User: The target is the toxin component of a toxin-antitoxin system from Actinomycetaceae.

Target sequence: MRFEFTDSADKHGIPHADAEYAVMHHVDYEILHPRRPGEQSFMFVGLPHALARRYLEVGVAVDGRGRRIVFHAMEVTDLYRHLLPPTDQ

Starting nanobody, numbered sequentially along the chain: EVQLVESGGGVVQPGGSLRLSCAASGFPVSDYSVYWYRQAAGIERELIAAIIGEGLILYVDSVKGRFTISRDNSENTMYLQMNSLRAEDTGLYYCARSVPRLGSGGRISFRGGSWGQGTLVTVSS

The two are predicted to dock like this:
Amino acid sequence: MRFEFTDSADKHGIPHADAEYAVMHHVDYEILHPRRPGEQSFMFVGLPHALARRYLEVGVAVDGRGRRIVFHAMEVTDLYRHLLPPTDQ
Amino acid sequence: EVQLVESGGGVVQPGGSLRLSCAASGFPVSDYSVYWYRQAAGIERELIAAIIGEGLILYVDSVKGRFTISRDNSENTMYLQMNSLRAEDTGLYYCARSVPRLGSGGRISFRGGSWGQGTLVTVSS
């Protein structure tokens, strides 16, 4: 799958491959209010790679043409910590 | 009672095709994100395809272009069409749904208690 990235997705220095991995291997997500009519928006939480220990939150919009747009990527914040798995196995 | 029952697995030669089905009961498939997982011997269960919300479709790289996830709301069933099968596709295949909640897709969960038995796909020459 090809993802497009906005300037805002680059603000926190997350490599595109790490953000894509986090979406493709997400542990949970939240549906966001649409930014525009006909769009769907999601906040995914996942690890940036298999050996990572720190989760990312990655915002993705799907527009009316089916393009997948990453508009936000950074280390998970308190707003989305409820999407993390329990720390104890 | 929420149930998901996988079927359609079998033995197939490399390059062949299978269609897996996941019959849902106790909830409408249209209201949930739906997922297919695969478990090969010695490997943890891995996500391979998903429909998130109404239209975001995700595939892991190893199945892109070969597998198609879909759902049929009138039959309350989701499907995985598998084409160009390879030996590495051998494994036990499971379907799943999310638990919906306002503003969140919820944690991926198998309401009704547990993973189903899965459906076995064997790709061998």

Model: All structures and binding outcomes here are computational estimates, and none has been measured.

User: What happens with glutamine in place of the binder's Tyr35 and tyrosine in place of Gly105?

Model: Predicted affinity is lower. In the starting design, Tyr35 in CDR1 grazes target His26 and Tyr29, while Gly105 in CDR3 lies beside target Tyr29, Glu30 and Ile31. The mutant cannot be placed reliably, so its contacts are unknown. Either the lost aromatic ring or the added bulk could be responsible. The start remains the parent sequence, on which the next mutant is built.

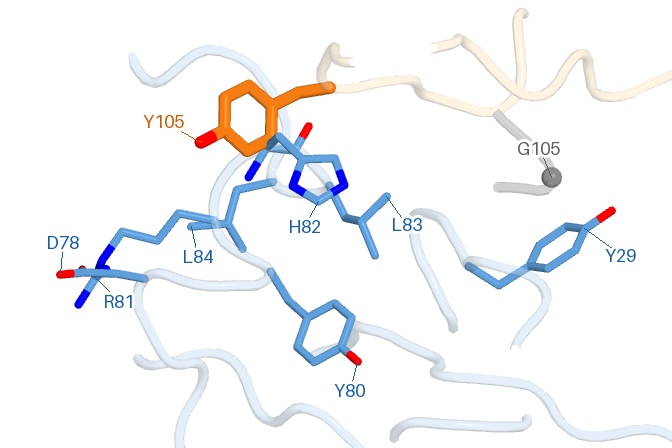
Tyrosine in place of Gly105, overlaid on the parent's pose near target Tyr29, Tyr80 and His82, with the old residue gray, the new one orange and target residues blue. Here and below, any dashes link polar atoms that lie close in one sampled model; the text counts only contacts that most of the models share.

User: And valine in place of Ile57?

Model: The modelled interaction is about as strong as before, and Ile57 stays. Either side chain at this CDR2 position only brushes target Met1 and Arg68. The binder shifts, bringing its Arg107 against target Glu30 and Leu32 and pairing its Ile108 backbone with that of target Ile31, but these contacts bring no net benefit.

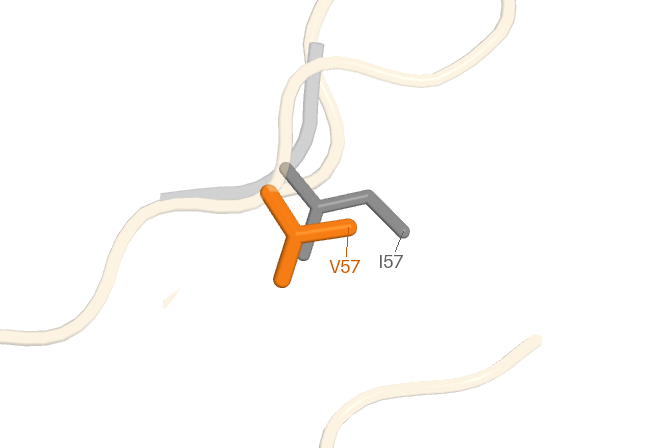
Valine in place of Ile57, with no target residue close enough to be drawn.

User: What about glutamine in place of Leu58, with lysine in place of Gly105?

Model: The calculation strongly disfavors this pair. Leu58 in CDR2 rests on target Val23 and Met24, a hydrophobic spot on a helix, whereas Gly105 hardly meets the target. No dependable binding arrangement emerges for the mutant. Polar glutamine plausibly suits that spot poorly, though the lysine may share the blame.

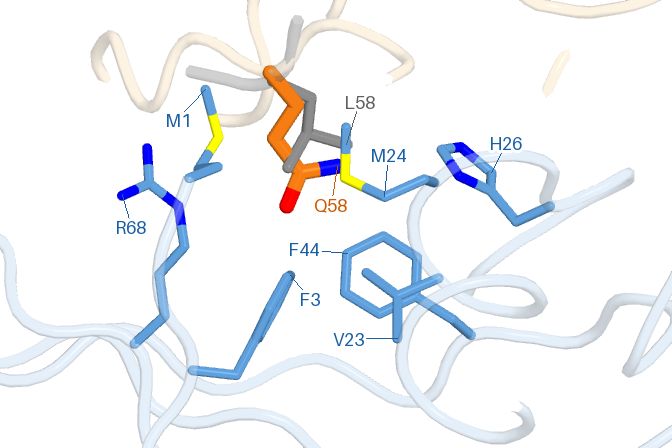
Glutamine in place of Leu58, near target Met1, Val23 and Met24.

User: How does arginine in place of Gly55 fare, together with histidine in place of Phe110?

Model: Predicted affinity is higher. Gly55 in CDR2 only skims target Gln40, but arginine is long enough to donate a hydrogen bond to the backbone of Gly38 in a target loop. Position 110 in CDR3 has no lasting contact before or after, while binder Arg101 gains a hydrogen bond to the backbone of target His82. Arg55 offers the more visible explanation, but neither replacement is tested alone. Both enter the parent sequence.

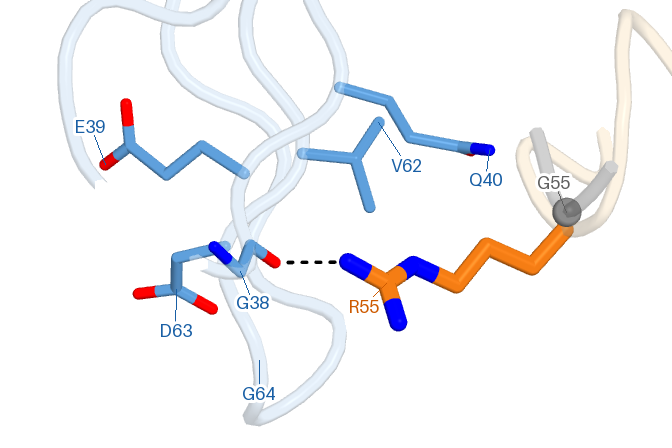
Arginine in place of Gly55, near target Gly38, Gln40, Val62 and Asp63.

User: What does tyrosine in place of Leu58 do?

Model: The modelled interaction gets weaker, so leucine stays. In the current parent it nestles against target Met1, Val23 and Met24, of which tyrosine keeps only Met24. Binder Arg101 also loses its bond to target His82. New contacts from binder His110 to target Tyr29 and Ile31, and a salt bridge from binder Arg111 to target Asp28, do not compensate. The helical patch seems to fit a branched aliphatic side chain better than a broad ring.

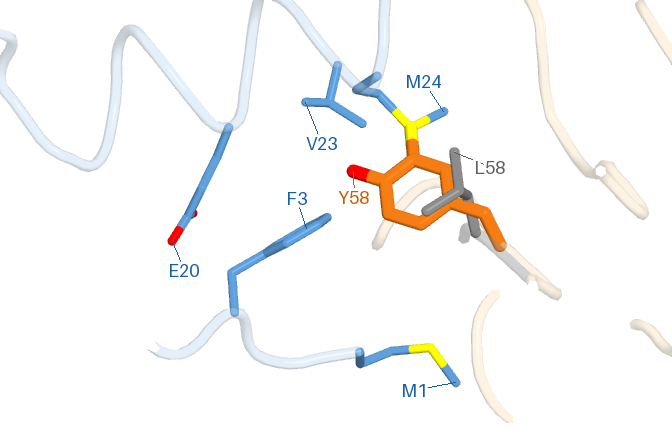
Tyrosine in place of Leu58, beside target Met1, Val23 and Met24.

User: Suppose the binder has arginine in place of Leu56 and tyrosine in place of Arg107?

Model: Predicted affinity is far lower. Leu56 in CDR2 lies on target strands, against Phe42, Phe44, Val62 and Arg68, while Arg107 in CDR3 has no steady partner in this parent. The mutant's placement is too uncertain to read contacts from. A positive charge on that oily surface, next to a target arginine, is a likely problem, although the two replacements are not separated.

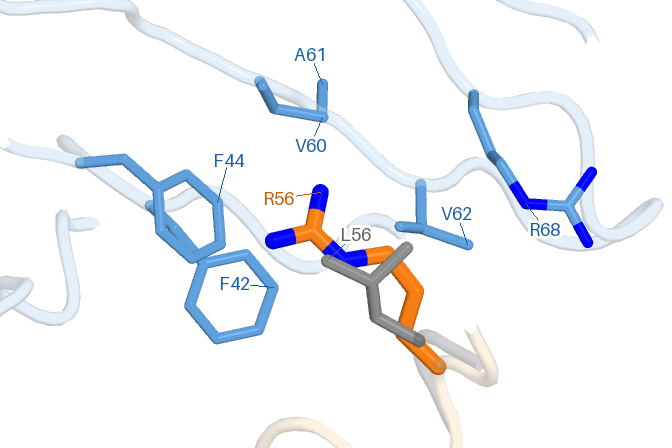
Arginine in place of Leu56, overlaid on the parent's pose near target Phe42, Phe44, Val62 and Arg68.

User: And methionine in place of Gly53, with isoleucine in place of Leu56?

Model: This mutant is heavily disfavored by the calculation. Gly53 sits at the edge of target Phe42, beside the surface that binder Leu56 covers, and no trustworthy complex is predicted once both change. Methionine may find no room there, or isoleucine, which branches closer to the backbone than leucine, may fit badly. Hydrophobic character alone appears insufficient.

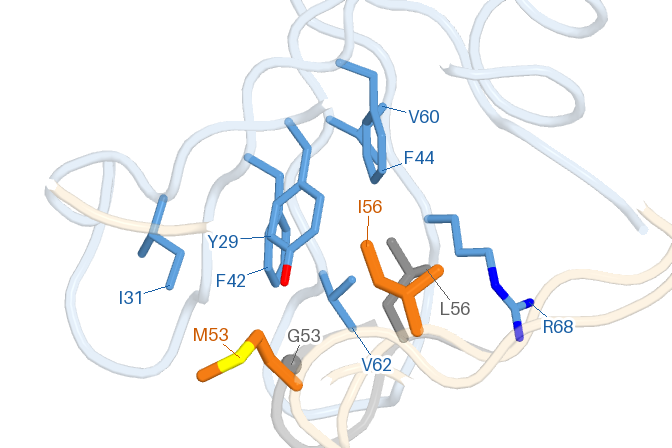
Isoleucine in place of Leu56 and methionine in place of Gly53, near target Tyr29, Phe42, Phe44 and Val62.

User: What comes of histidine in place of Gly103?

Model: The modelled interaction gets much stronger, and His103 joins the parent sequence. Glycine at this CDR3 position had no consistent contact, whereas histidine lies against His82 in a target helix. Elsewhere, binder Tyr59 meets target Met1, binder Arg107 hydrogen-bonds to the backbone of target Leu79, and binder His110 pairs backbone to backbone with target Tyr29. Hydrogen bonds from binder Ile57 to target Arg68 and from binder Arg101 to target His82 are lost. The new ring may anchor CDR3 and help the rest of the loop settle.

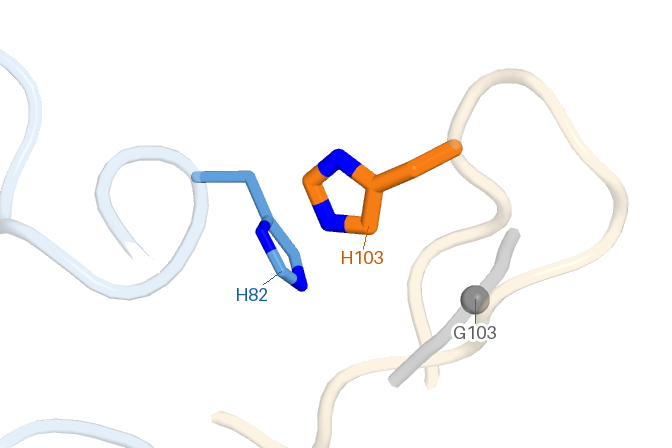
Histidine in place of Gly103 beside target His82, with the earlier binder overlaid on the new pose.

User: How about methionine in place of Ser33?

Model: Predicted affinity falls sharply. Ser33 in CDR1 both touches target Tyr29 and hydrogen-bonds to it. Methionine keeps the touch and reaches target Ile31, but gives up the bond. Binder Tyr35 also loses its hydrogen bond to target His26, and binder Arg55 comes away from target Val62. This suggests a tight site suited to a small polar residue, and serine is retained.

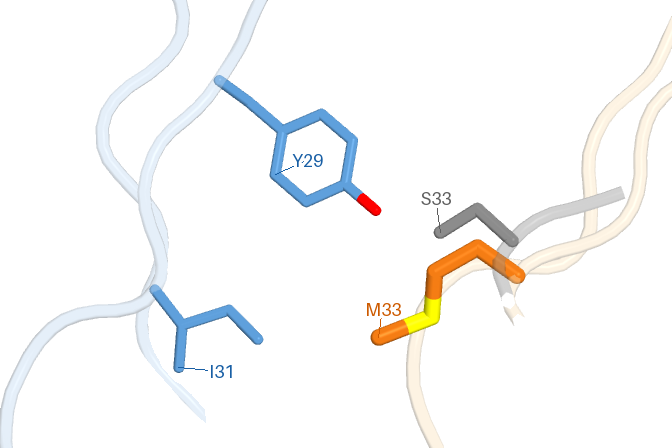
Methionine in place of Ser33, next to target Tyr29 and Ile31.

User: What about phenylalanine in place of Ser98, plus histidine in place of Ile108?

Model: The calculation disfavors these CDR3 replacements. Ser98 scarcely reaches target Tyr29, while phenylalanine spreads across target His26 through Tyr29. His108 loses the faint contacts isoleucine had with target Tyr29 through Ile31. The binder moves, adding a contact from its Leu47 to target Met24 but separating its Tyr59, His103 and Arg107 from target Met1, His82 and Glu30, respectively. The local gain seems to come at the expense of the wider fit.

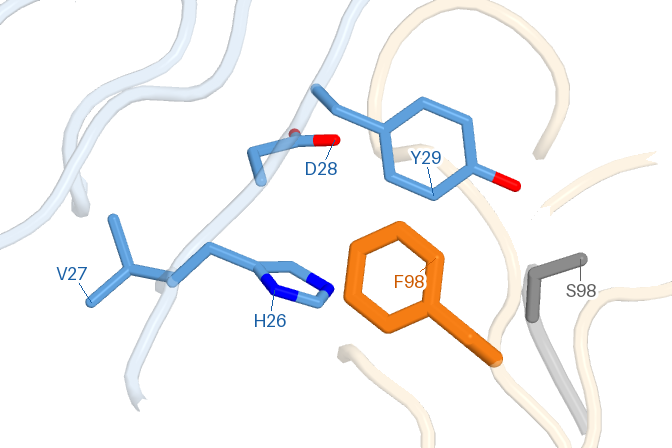
Phenylalanine in place of Ser98, with target His26, Val27, Asp28 and Tyr29.

User: And valine in place of Ile108, with proline in place of Gly112?

Model: This pair is favored by the calculation and is carried into the parent sequence. Val108 only grazes target Glu30, while Pro112 rests on target His26, where glycine had no stable contact. Binder Leu47, in the framework, also meets target Met24. In exchange, binder Ser33 and Arg107 lose close packing with target Tyr29 and Glu30, and the binder's Arg55 backbone loses a bond to target Gln40. Proline may stiffen CDR3 as well as add contact, but its share cannot be separated from valine's.

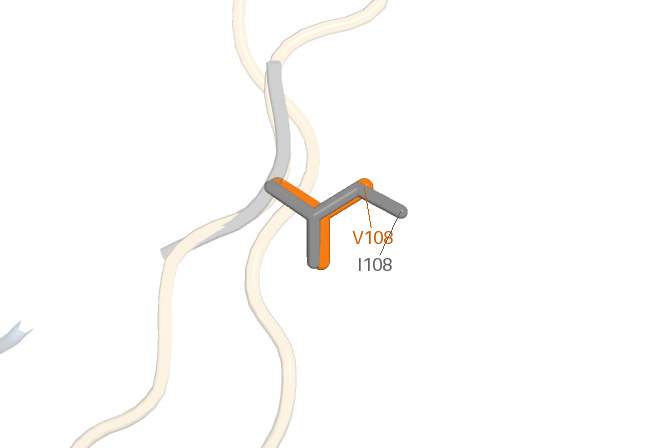
Valine in place of Ile108, with no target residue near enough to be shown.

User: Does lysine in place of Glu54 matter?

Model: Predicted affinity is essentially unchanged, so Glu54 stays. This CDR2 glutamate leans on target Gln40 and hydrogen-bonds to it. Lysine leans there too, bonding through its backbone. Since the partner is neutral, the sign of the charge probably matters little.

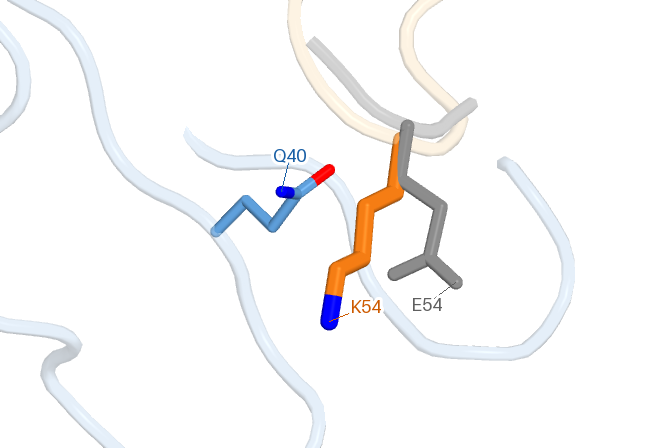
Lysine in place of Glu54, beside target Gln40.

User: What follows from phenylalanine in place of Ser109 and leucine in place of His110?

Model: The modelled interaction gets far weaker. In the parent, Ser109 hydrogen-bonds to target Asp28, and His110 bonds through its backbone to target Asp28 and Tyr29 while lying against Tyr29 and Ile31. Both new residues merely brush target Val27 and Asp28. The binder shifts, and although its Ser33 regains packing with target Tyr29, its Arg55, His103 and Arg107 lose their links to target Asp63, His82 and Leu79. This stretch of CDR3 appears to align the binder along the target strand, though either replacement could be the disruptive one.

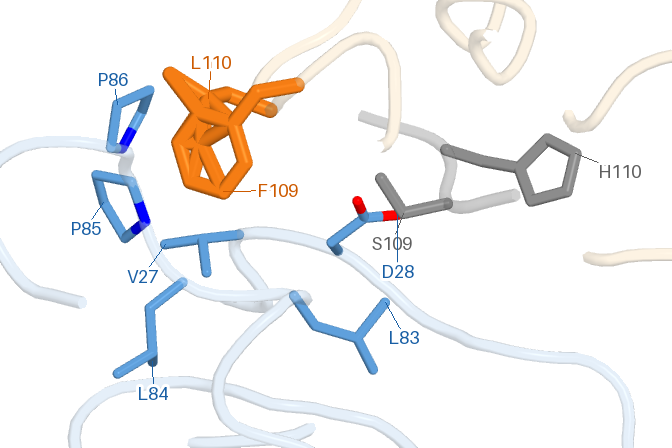
Leucine in place of His110 and phenylalanine in place of Ser109 near target Val27, Asp28 and Leu83, with the earlier binder overlaid on the new pose.

User: How does methionine in place of Ile52 compare?

Model: The calculation has no clear preference, and isoleucine is kept. Ile52 in CDR2 sits against the target's aromatic cluster of Tyr29, Phe42 and Phe44. Methionine covers the same rings and reaches target His26, with new hydrogen bonds from binder Arg55 and Asp61 to target Gln40 and Met1. Either hydrophobic side chain seems adequate.

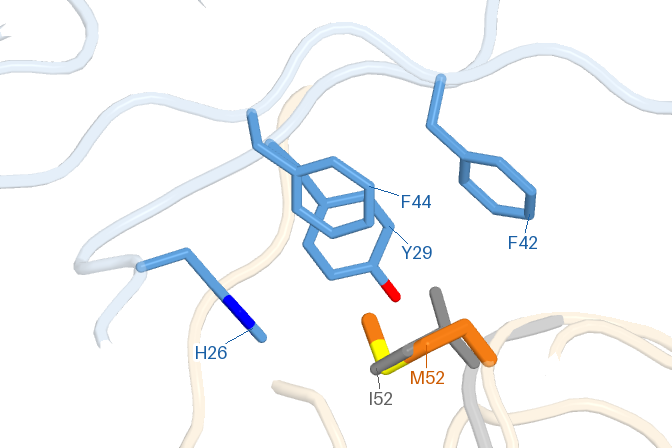
Methionine in place of Ile52, among target His26, Tyr29, Phe42 and Phe44.

User: And isoleucine in place of Arg55, with tyrosine in place of His110?

Model: Predicted affinity stays about level, leaving the parent sequence as it is. Isoleucine gives up arginine's hydrogen bonds to the backbone of target Gly38 and Asp63, but still touches target Gln40 and Val62 and bonds to Gln40 through its own backbone. Tyrosine reproduces histidine's contacts with target Asp28, Tyr29 and Ile31, suggesting that either ring can support the strand pairing.

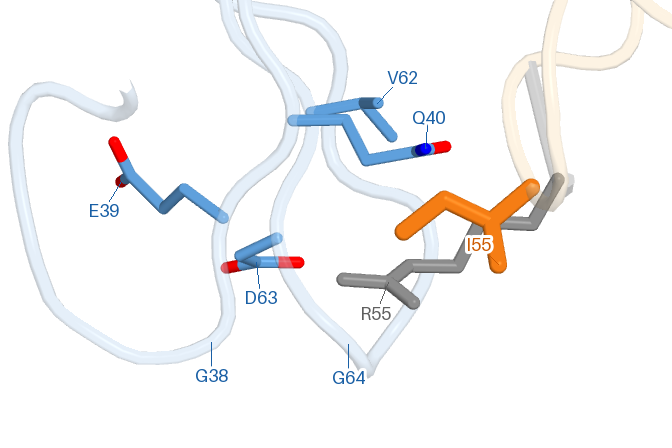
Isoleucine in place of Arg55, near target Gly38, Gln40, Val62 and Asp63.

User: What about tyrosine in place of Ser109?

Model: It is disfavored by the calculation. Tyrosine trades serine's hydrogen bond to target Asp28 for contact with target Glu30, Tyr80, His82 and Leu83. Binder Arg107 now rests against target Leu79 but no longer bonds to its backbone. Those hydrogen bonds are apparently worth more than the extra surface covered, and serine stays.

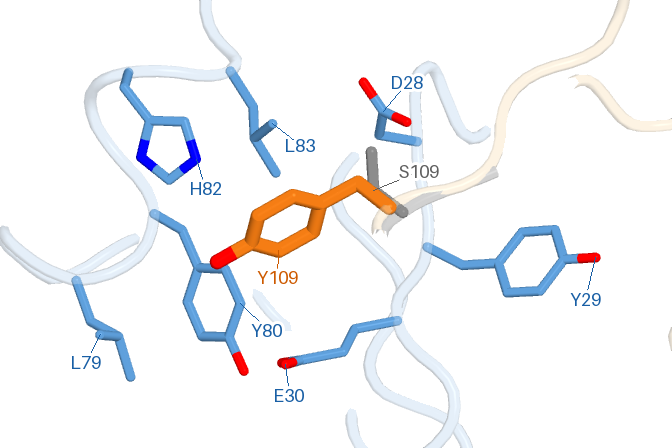
Tyrosine in place of Ser109, with target Asp28, Glu30, Tyr80, His82 and Leu83.

User: What happens with tyrosine in place of Arg55?

Model: The modelled interaction hardly changes in strength, so Arg55 remains. Tyrosine lies along target Gln40, Val62, Asp63 and Gly64 without arginine's hydrogen bonds. Binder Ile52 gains target His26, binder Leu56 exchanges target Phe42 and Arg68 for Phe3, and binder Leu47 leaves target Met24. Position 55 seems not to need a charge when its side chain covers target Gln40 and Val62.

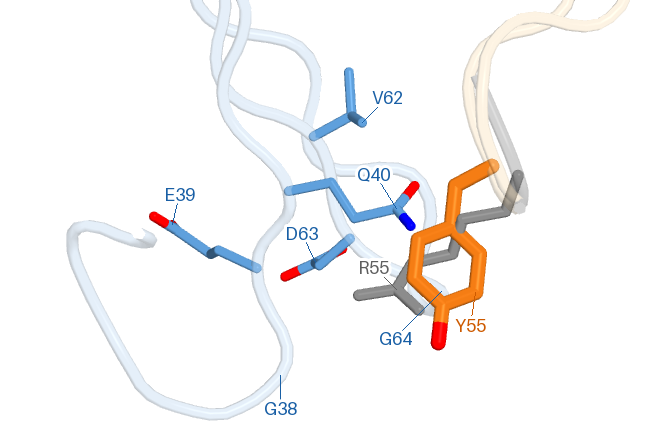
Tyrosine in place of Arg55, near target Gln40, Val62, Asp63 and Gly64.

User: And asparagine in place of Arg107, with lysine in place of Arg111?

Model: Predicted affinity is lower, and neither is kept. Arg107 forms a salt bridge with target Glu30 and a hydrogen bond to the backbone of target Leu79, whereas the shorter, neutral asparagine just touches Glu30. Lys111 preserves arginine's contact with target Asp28 and adds a backbone hydrogen bond to it. That points to position 107 as the likelier cause, without isolating it.

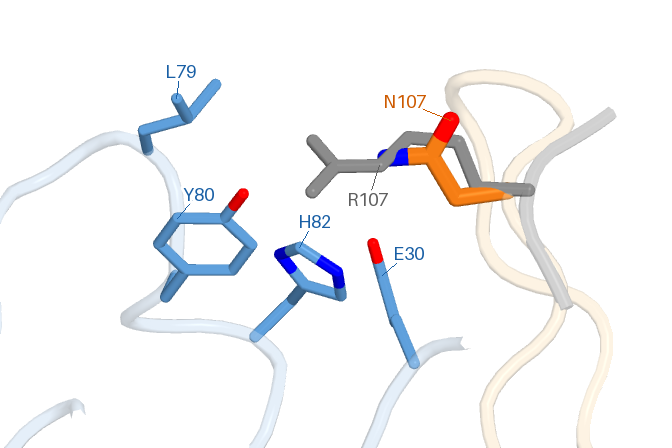
Asparagine in place of Arg107, near target Glu30, Leu79, Tyr80 and His82.

User: Which design ranks highest overall?

Model: It is the one with arginine in place of Gly55, histidine in place of both Gly103 and Phe110, valine in place of Ile108 and proline in place of Gly112. Its predicted affinity is far higher than the start's, and its interface is modelled with confidence.

Its sequence: EVQLVESGGGVVQPGGSLRLSCAASGFPVSDYSVYWYRQAAGIERELIAAIIGERLILYVDSVKGRFTISRDNSENTMYLQMNSLRAEDTGLYYCARSVPRLHSGGRVSHRPGSWGQGTLVTVSS

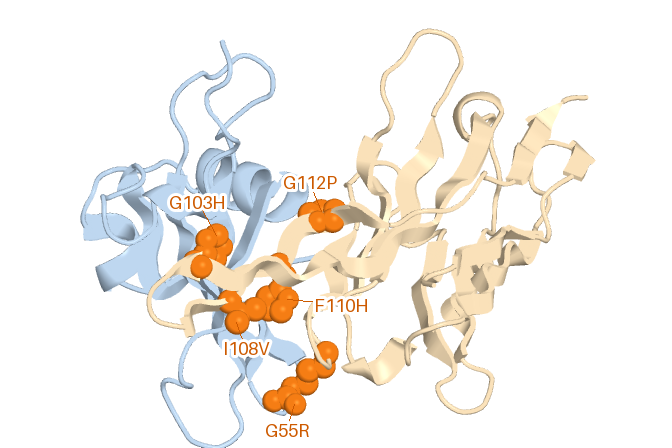
The whole final complex, with the target pale blue, the binder pale orange and side chains that differ from the start as orange spheres.

User: What does this target want from a binder?

Model: In CDR2, the predictions favor well-fitted hydrophobic side chains: isoleucine or methionine at 52 and leucine at 56 over target Phe42 and Phe44, and leucine at 58 on target Val23 and Met24. In CDR1, they favor a small serine at 33, hydrogen-bonded to target Tyr29.

In CDR3, they favor histidine at 103 against target His82, the clearest single gain, and serine at 109 bonded to target Asp28. Evidence from paired replacements also supports histidine or tyrosine at 110 along target Tyr29, arginine at 107 reaching target Glu30 and Leu79, and valine at 108 together with proline at 112, which meets target His26. Binder positions 54 and 55 are more permissive, accepting opposite charges at the first and varied large side chains at the second.

The predictions argue against bulk at binder positions 33 and 109 and tyrosine at 58. Less certainly, they argue against polar or charged residues at 56 and 58, or enlarging 53, 98 and 105. Extra contact tends to be disfavored when it costs the hydrogen bonds of those serines or the placement of CDR3.